# Designing an antibody Fv against an SOS cell division inhibitor from Marinobacter

The binder covers a helical surface of the SOS cell division inhibitor from Marinobacter, where aspartates and glutamates lie among glutamines, leucines and alanines. The sequence used may be just one domain of the protein.

Target: MANPENLLSDLDQLQDELALALDNQDWERLGQLNARVRPTVEPLMAELEQGRLDATLVRERLEALNRFVAEADAAAVKARDEAKASLKGVSQNRNAAKTYQNVSSNRQR

Starting Fv: VH: EVQLVESGGGLVQPGGSLRLSCSASGFTFSFHKMHWVRQVPGKGLVWISFTWLTGGTTAYADSVRGRFIISRDNAKNTLYLEMNNLRGEDTAVYYCARDLLGRHDWGQGTLVTVSS VL: DIQLTQSPDSLAVSLGERATINCKSSQSLYSSGYRRNRLNWYQQRPGQPPRLLIHWASTRASGVPDRFSGSGFGTDFTLTITSLQAEDVAIYYCQQSLQFPYTFGQGTKLEIK

Computed backbone of the complex, before any changes:
């Protein structure tokens, strides 16, 4: 039978791993860790429903996790938007280069 | 890279108060647990206090409970230790530490001397 | 509270030789949630803050030379330093992070013979 303190430790470990992955901007690792959130939280909720776990302790941890998800989502959107801006710059430079090559080729006919 | 810089140490008379600060950089401060650990010169390391990510949950060693208050300002990336009713046995180097998966990253420490 | 007792309190070892430091815990440090022993080793050189060497009993921290290794399970843990170098002169601490209050061993002073 899982010890309720061990279930809290599992969630705390997951939070630390999520925070480290965010600090490293390791989006693939964040995705892998996010898949572990539901399996980690569900046993805690079961223990809480059975009265074997302090609701205050669970609430604090879930609130911290929710704040993390919101900030990680914002950071991921920002990273994606910055990548799109860089790719647009490359596309614009490539289009300008093609225009220059076309003008140069016409002149040389 | 993780950087922790403690400040606010100094000479204080017994019964006095002091507030230590720890400035953090190189990681997202608001998502990491933080500790204070002290070391009497020439002696070992003694854990004294802990704070959760938002400061809602704290813990203290028996020797400082009721006299020391740990707090954090996540907007300023700063950890604090308010030390009240200081005693001679509180003389030590105070280290700020980030807790990641149970392991600590340490600052350089700040010396507090309690002497009449 | 979990007490950690290191042995020996001090030792002197010749350059290039092997140093062994033991840490014994008053109760098991194995976390079923982490599936790890919550035991760390720190090095503290004179005048410097502690530096993490080993976490989870046996995992070397980034940038720590291969000559440092940790082993153990439950209540008995060992830090081993092979091919001892002059810069290894320090005090070594074990620390448990299983439950509050977190506690440290009393330290082991390592000197060059």
């Amino acid at each position: 039978m899982a010890n309720p303190e061990n279930l809290l430790s599992d969630l705390d470990q997951l939070q630390d791993e999520l925070a480290l992955a965010l600090d490293n901007q390791d989006w693939e690792r964040l995705g892998q860790l996010n898949a572990r959130v539901r399996p980690t939280v569900e046993p805690l909720m079961a223990e809480l429903e059975q009265g074997r776990l302090d609701a205050t302790l669970v609430r604090e941890r879930l609130e911290a996790l929710n704040r993390f998800v919101a900030e990680a989502d914002a950071a991921a959107v920002k990273a994606r938007d910055e990548a799109k801006a860089s790719l647009k710059g490359v596309s614009q430079n490539r289009n300008a280069a093609k225009t220059y090559q076309n003008v140069s080729s016409n002149r040389q006919r | 890279e993780v950087q922790l810089v403690e400040s606010g140490g100094g000479l204080v008379q017994p019964g006095g108060s002091l507030r230590l600060s720890c400035s953090a950089s190189g990681f997202t401060f608001s998502f990491h647990k933080m500790h204070w650990v002290r070391q009497v010169p020439g002696k070992g390391l003694v854990w004294i206090s802990f704070t959760w990510l938002t400061g809602g949950t704290t813990a203290y060693a028996d020797s400082v409970r009721g006299r020391f208050i740990i707090s954090r300002d996540n907007a300023k990336n700063t950890l604090y230790l308010e030390m009240n009713n200081l005693r001679g046995e509180d003389t030590a180097v105070y280290y700020c530490a980030r807790d990641l998966l149970g392991r600590h990253d340490w600052g350089q420490g700040t010396l507090v001397t309690v002497s009449s | 509270d979990i007490q950690l007792t290191q042995s020996p309190d001090s030792l002197a070892v010749s350059l290039g030789e092997r140093a062994t430091i033991n840490c014994k815990s008053s109760q098991s440090l194995y976390s079923s949630g982490y599936r790890r022993n919550r035991l760390n080793w720190y090095q503290q050189r004179p005048g410097q803050p502690p530096r993490l060497l080993i976490h989870w009993a046996s995992t070397r921290a980034s940038g720590v030379p291969d000559r440092f290794s940790g082993s153990g399970f439950g209540t008995d843990f060992t830090l081993t330093i092979t091919s001892l170098q002059a810069e290894d002169v320090a005090i070594y601490y074990c620390q448990q992070s299983l439950q509050f209050p977190y506690t440290f061993g009393q330290g082991t002073k390592l000197e060059i013979k």

All structures and binding effects described here are computational predictions, not measurements. Numbering is sequential along each chain and follows no antibody scheme. Binder residues are marked heavy or light, and unmarked residues belong to the target. Each candidate is made from, and compared with, the best design so far, called the incumbent.

1. The first candidate is heavy T28->S + heavy L53->R + heavy L100->V. The threonine in CDR-H1 hydrogen-bonds to D23, the CDR-H2 leucine rests on Q15, and the CDR-H3 leucine on D16 and L20. In this variant, the predicted interaction with the target is strengthened, and it becomes the incumbent. The serine and valine preserve their predecessors' contacts. The arginine still lies against Q15, but adds salt bridges to D12 and D16 and a hydrogen bond to the D12 backbone, while heavy K33 gains a bridge to D12. Matching positive charge to these aspartates probably helps, although no substitution is tested alone.

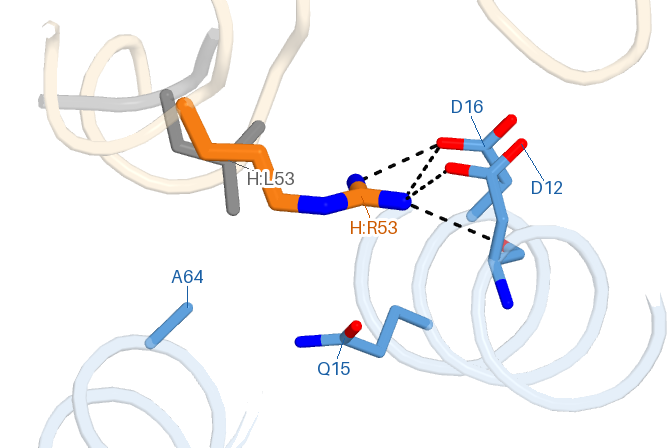
Heavy L53->R beside D12, Q15, D16 and A64, with the old side chain gray, the new one orange and target residues blue. Each close-up shows one of several predicted models, with close polar atoms joined by dashes; the description keeps to bonds found in a majority of the models.

2. In heavy F27->H + light Y34->R, the phenylalanine only grazes D23, while the CDR-L1 tyrosine lies on S9 and Q13 and hydrogen-bonds to D12. The predicted consequence is that binding worsens sharply. The histidine makes no lasting contact, and the arginine keeps the packing but bonds to S9 instead of D12. Heavy K33 and heavy R53 lose their D12 bridges, and heavy S28 its backbone bond to D23, suggesting disturbance at both sites.

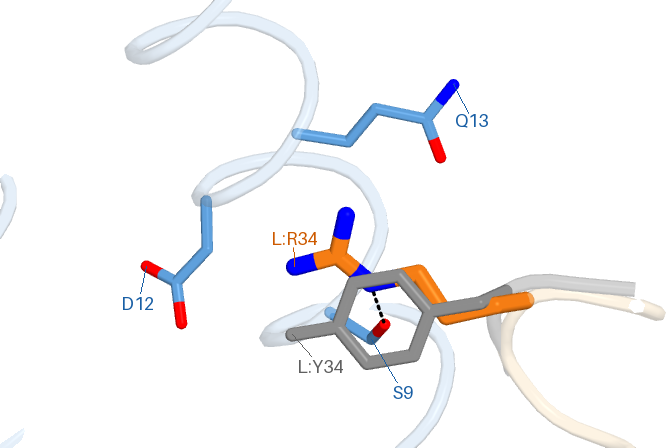
Light Y34->R with S9, D12 and Q13.

3. Heavy S30->I + heavy K33->D + heavy V100->L replaces a serine brushing E71, the lysine bridging D12 and D16, and the valine against D16 and L20. As a variant of the incumbent, it is predicted to be a much weaker binder. The isoleucine and leucine make only glancing contacts, the aspartate makes no steady one, and heavy R53 lets go of D12. Placing a carboxylate opposite two others is the likeliest cause.

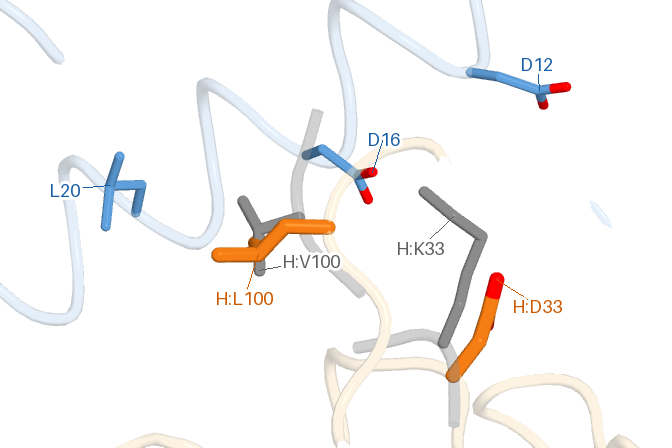
Heavy V100->L and heavy K33->D with D12, D16 and L20.

4. Heavy S28->N + heavy R53->A changes the serine bonded to D23 and the arginine paired with D12 and D16. What this produces in the model is weaker binding. The asparagine keeps both kinds of hydrogen bond to D23, whereas the alanine merely skims R67, and heavy K33 loses its D12 bridge. This points to the missing arginine.

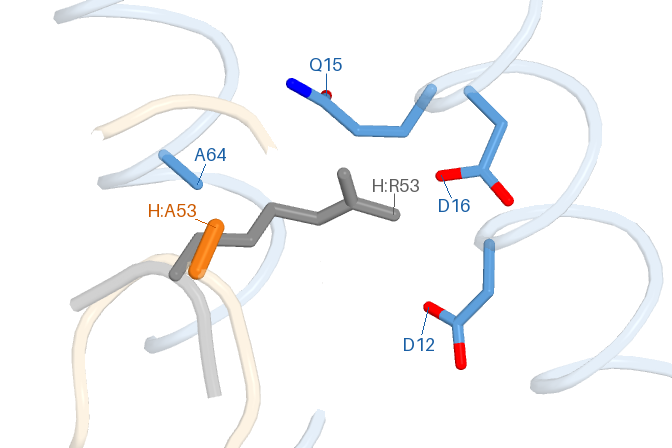
Heavy R53->A with D12, Q15, D16 and A64.

5. In heavy F31->M + heavy K33->Y + light S32->L, the phenylalanine packs against L22, R67, F68 and E71, the lysine bridges D12 and D16, and the serine hydrogen-bonds to N6. The predicted interaction is greatly weakened. The Fv adopts a different pose, with the tyrosine against D16, E17 and L20, the methionine near S9 and Q13, and the leucine near L22, D23 and E71. Removing an aromatic anchor and a charged one together may explain the move.

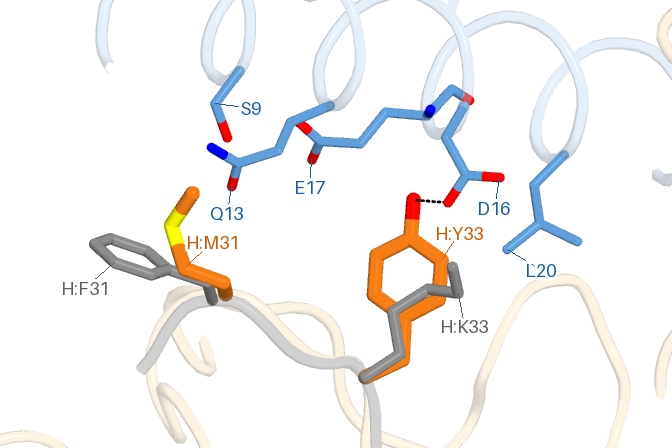
Heavy F31->M and heavy K33->Y with S9, Q13, D16, E17 and L20, the old binder laid onto the new pose.

6. Heavy K33->F + heavy L101->M + light S32->D alters the same lysine and serine, plus the CDR-H3 leucine that covers Q13, D16 and E17 and bonds to D16 through its backbone. Predicted binding worsens greatly. No reliable pose emerges, so the new contacts cannot be read. Losing a positive charge and adding a negative one plausibly suits this acidic surface poorly.

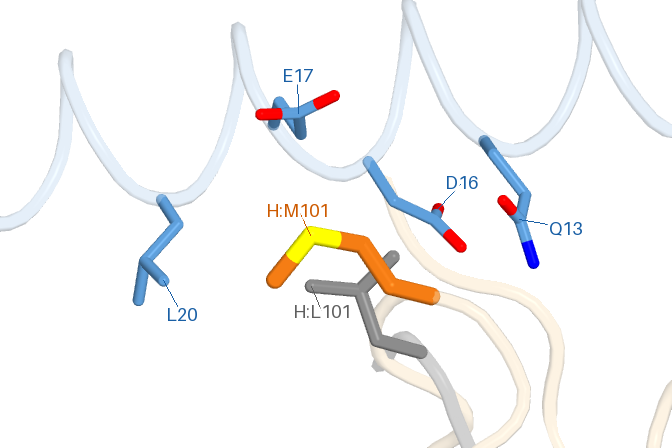
Heavy L101->M with Q13, D16, E17 and L20.

7. Heavy R53->P + light Y34->F changes two residues that bond to D12, the arginine also engaging Q15 and D16, and the tyrosine S9 and Q13. This candidate is expected to be a far weaker binder. The proline has no stable contact, the phenylalanine retains only Q13, and heavy K33 loses its D12 bridge. Neither replacement can donate a hydrogen bond, which probably leaves D12 short of partners.

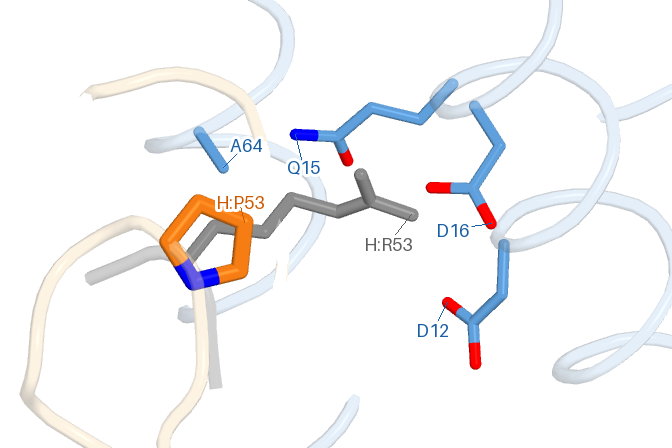
Heavy R53->P with D12, Q15, D16 and A64.

8. Heavy F27->D + light Y34->L replaces the phenylalanine at the fringe of D23 and the tyrosine on S9, D12 and Q13. The pair produces much weaker computed binding. The aspartate just reaches E71, and the leucine packs on S9 and Q13 without bonding to D12. Heavy L101 leaves E17, and heavy S28 loses its backbone bond to D23, as it did with histidine next door. Heavy F27 may therefore support the shape of CDR-H1.

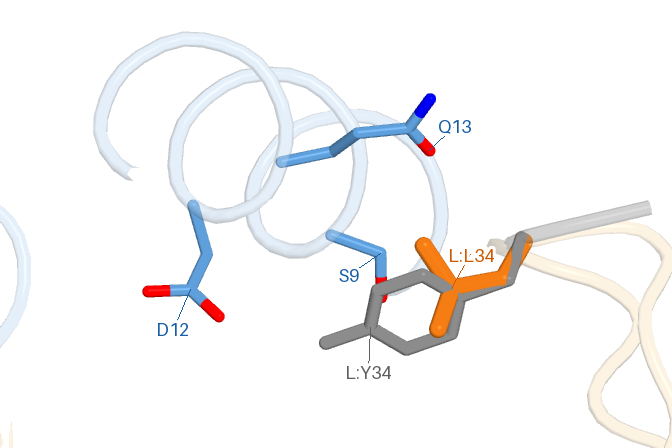
Light Y34->L with S9, D12 and Q13.

9. Heavy G55->S + heavy G56->R substitutes two CDR-H2 glycines, the first barely meeting E60 and the second bonding to it through the backbone. In this variant, the modelled interaction is weakened. The arginine forms a salt bridge with E63, but neither position now holds E60. The loop may need glycine's conformational freedom more than an extra ion pair.

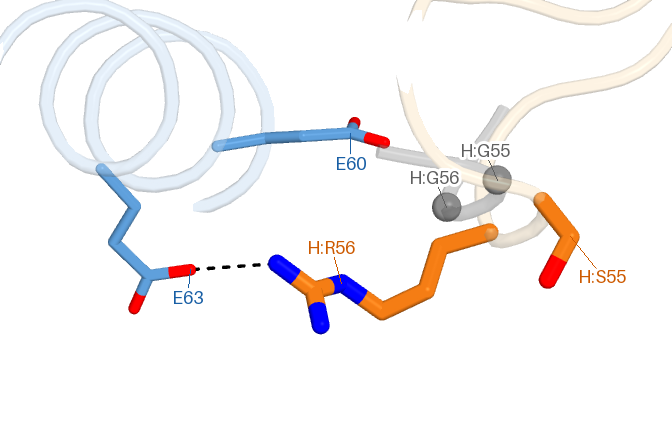
Heavy G56->R and heavy G55->S with E60 and E63.

10. Heavy G56->S + heavy L101->P changes the glycine bonded to E60 and the leucine on Q13, D16 and E17. The predicted consequence is much worse binding. The serine only brushes E60. The proline keeps Q13 and E17 but, lacking a backbone NH, cannot donate a bond to D16. CDR-L1 gains contacts with D10 and L14, apparently too little to offset the loss of both D12 bridges and of heavy F31's contact with L22.

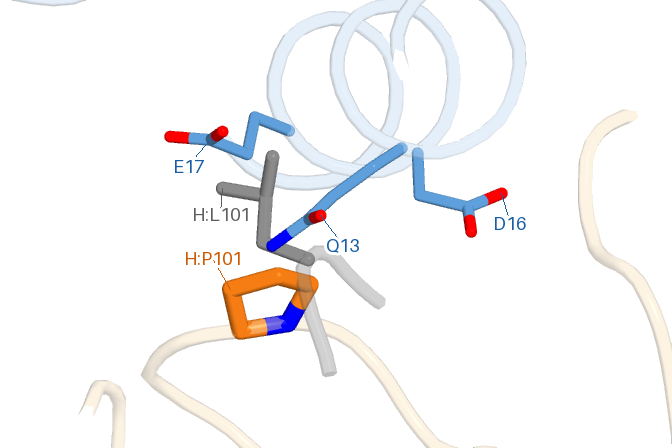
Heavy L101->P with Q13, D16 and E17, the old binder laid onto the new pose.

11. In light S32->K + light G33->L, both original residues hydrogen-bond to N6, the glycine through its backbone. This candidate is a weaker predicted binder than the incumbent. The lysine finds no steady partner, while the leucine and light Y34 settle against D10. Giving up the N6 bonds for these contacts seems a poor exchange.

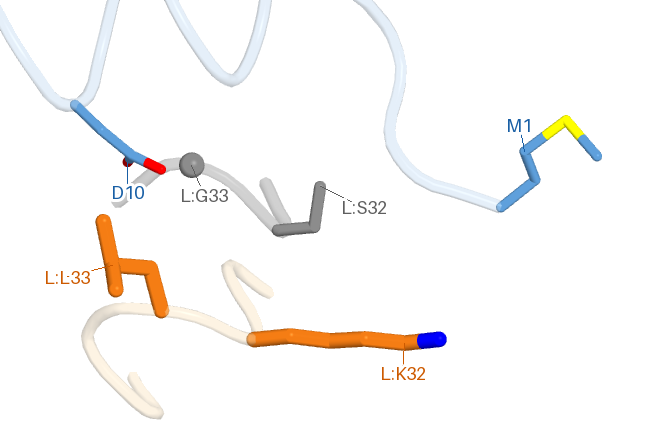
Light G33->L and light S32->K with M1 and D10, the old binder laid onto the new pose.

12. Heavy R53->I + heavy L101->V replaces the arginine on D12, Q15 and D16 and the leucine on Q13, D16 and E17. The result is weaker binding in the model. The isoleucine packs against Q15 and A64 but cannot form salt bridges, and the shorter valine retains only the backbone bond to D16. Heavy K33 also loses its D12 bridge and heavy F31 leaves L22, so both charge pairing and packing may contribute.

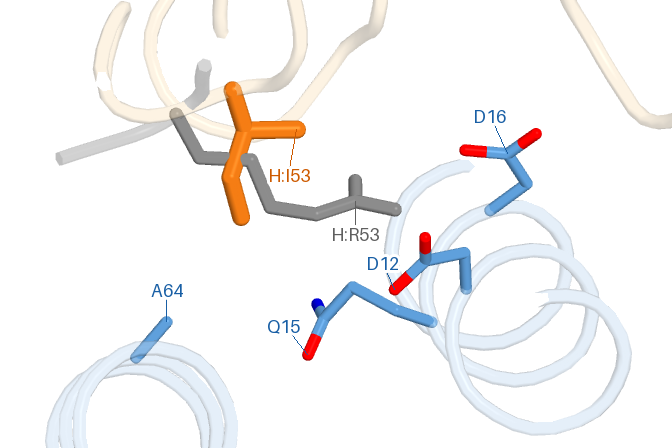
Heavy R53->I with D12, Q15, D16 and A64.

13. Heavy S30->K + light Y34->Q changes the serine at the edge of E71 and the tyrosine that lies on S9 and Q13 and bonds to D12. The predicted interaction is strengthened, and this candidate becomes the incumbent. The lysine forms a salt bridge with E71, while the glutamine only skims S9, D10 and Q13, and heavy F31 gives up R67. The new bridge is a plausible source of the gain, but its effect is not isolated. The tyrosine's contacts are dispensable, at least in this combination.

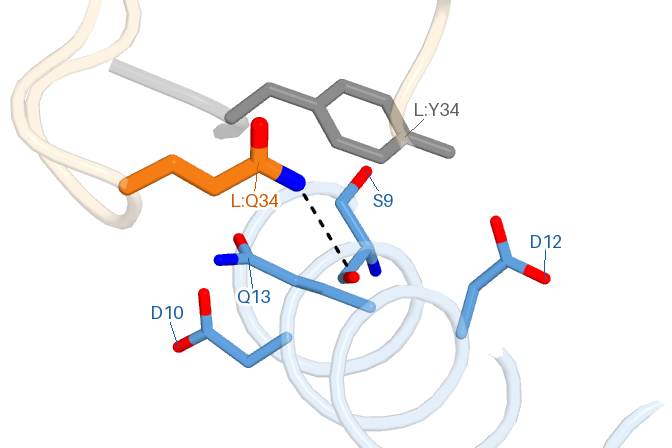
Light Y34->Q with S9, D10, D12 and Q13.

14. Heavy R53->N + light G33->I replaces the arginine bridging D12 and D16 and a glycine that now only grazes N6 and D10. Predicted binding worsens. The asparagine hardly reaches Q15, and the isoleucine packs on D10. Heavy K33 leaves D12 and heavy V100 leaves D16, losses that probably outweigh new contacts with L57 and Q13 elsewhere.

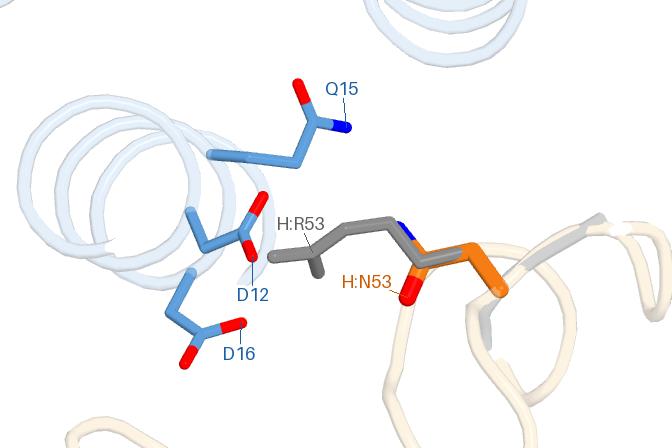
Heavy R53->N with D12, Q15 and D16.

15. Heavy R53->K + heavy G56->D + light G33->V changes the same arginine and light-chain glycine, plus the glycine bonded to E60. This variant is predicted to be a much weaker binder. The lysine hydrogen-bonds to Q15 but bridges neither aspartate, and heavy K33 again loses D12. The valine rests on D10, while the new aspartate has no lasting contact and may be repelled by E60. Charge alone seems not to replace arginine's reach and multiple hydrogen-bond donors.

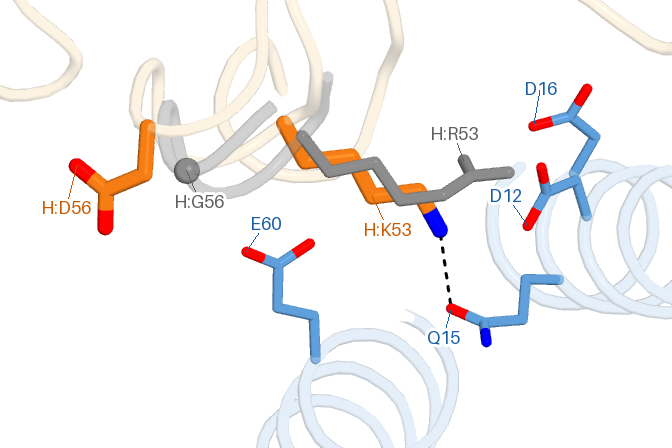
Heavy R53->K and heavy G56->D with D12, Q15, D16 and E60.

16. In heavy T57->I + heavy L101->Q + light S32->N, the threonine bonds to E60 through backbone and side chain, the leucine covers Q13, D16 and E17, and the serine brushes N6. Together the substitutions produce weaker computed binding. The glutamine preserves the leucine's contacts, the asparagine has no steady partner, and the isoleucine packs on L57 and E60 without hydrogen bonds. Those missing bonds may be responsible, along with heavy W52 leaving E60 and heavy K33 leaving D12.

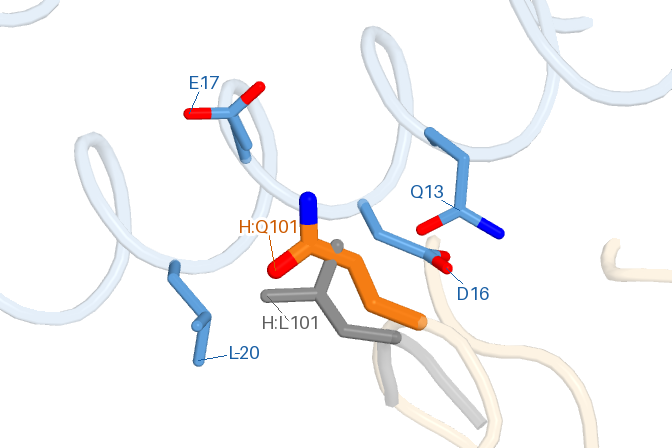
Heavy L101->Q with Q13, D16, E17 and L20.

17. Heavy W52->K + heavy L101->D replaces the tryptophan spanning Q15, E60, R61 and A64 and the leucine on Q13, D16 and E17. The modelled interaction is greatly weakened. The lysine sits close to the like-charged R61, the aspartate keeps only Q13 and the backbone bond to D16, and both D12 bridges disappear. Each new charge appears mismatched to its surroundings.

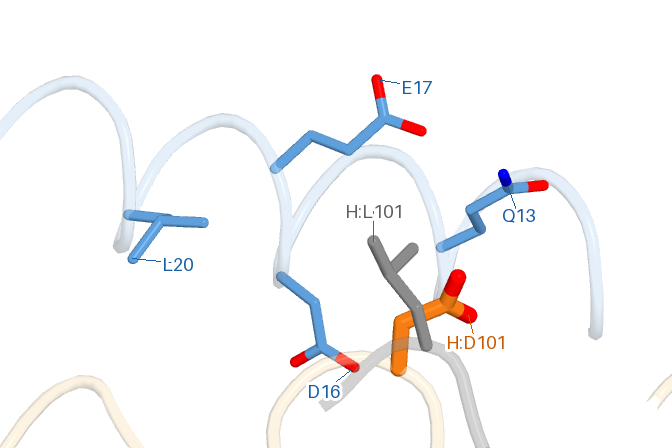
Heavy L101->D with Q13, D16, E17 and L20.

18. Heavy D99->I + light G33->M changes a CDR-H3 aspartate lying near the like-charged D16 and the glycine grazing N6 and D10. The predicted consequence is far worse binding. The isoleucine makes no stable contact, and the methionine packs on D10. Heavy K33 shifts from D12 toward D16, and heavy R53 trades its bond to the D12 backbone for bonds to Q15. The aspartate may help position these side chains despite its apparent repulsion, or the methionine may displace the Fv.

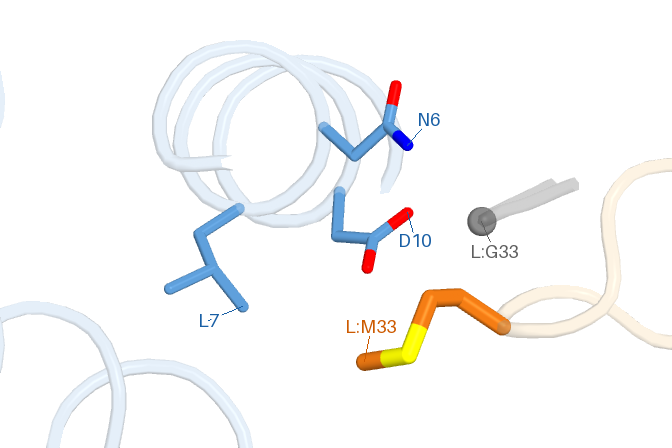
Light G33->M with N6, L7 and D10.

The best design is candidate 13, predicted to bind far better than the starting Fv, with a confidently modelled interface. It carries heavy T28->S + heavy S30->K + heavy L53->R + heavy L100->V + light Y34->Q.

Final Fv: VH: EVQLVESGGGLVQPGGSLRLSCSASGFSFKFHKMHWVRQVPGKGLVWISFTWRTGGTTAYADSVRGRFIISRDNAKNTLYLEMNNLRGEDTAVYYCARDVLGRHDWGQGTLVTVSS VL: DIQLTQSPDSLAVSLGERATINCKSSQSLYSSGQRRNRLNWYQQRPGQPPRLLIHWASTRASGVPDRFSGSGFGTDFTLTITSLQAEDVAIYYCQQSLQFPYTFGQGTKLEIK

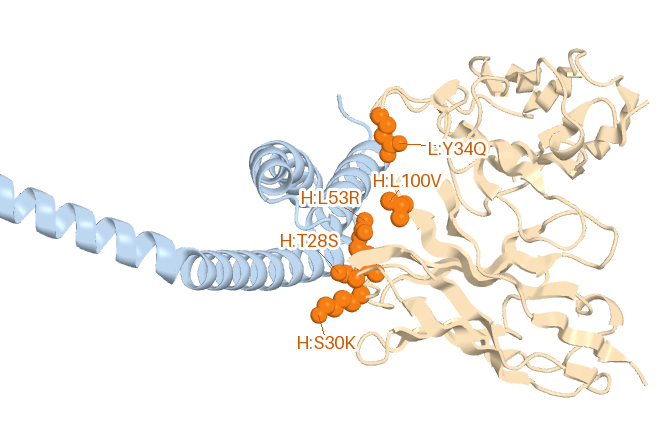
The final complex, with the target pale blue, the binder pale orange and side chains that differ from the start as orange spheres.

The predictions favor an interface carried by the heavy chain, with positive charges placed against particular carboxylates: heavy K33 and heavy R53 at D12 and D16, and heavy K30 at E71. Around these they favor aromatic packing from heavy F31, on L22 and F68, and heavy W52, on Q15, E60, R61 and A64. Heavy V100 and heavy L101 supply aliphatic cover over the stretch from Q13 to L20. Hydrogen bonds hold D23, through heavy S28 and heavy H32, and E60, through heavy T54, heavy G56 and heavy T57.

Because the substitutions come in groups, the cautions are inferences. The predictions disfavor new acidic side chains near the target's carboxylates, positive charge beside R61, proline at heavy 53 or heavy 101, and any side chain tried in place of heavy G56 or light G33. They also favor keeping heavy F27 and heavy D99, whose direct contacts understate their possible roles. The most frequent sign of weaker predicted binding is loss of the salt bridge between heavy K33 and D12.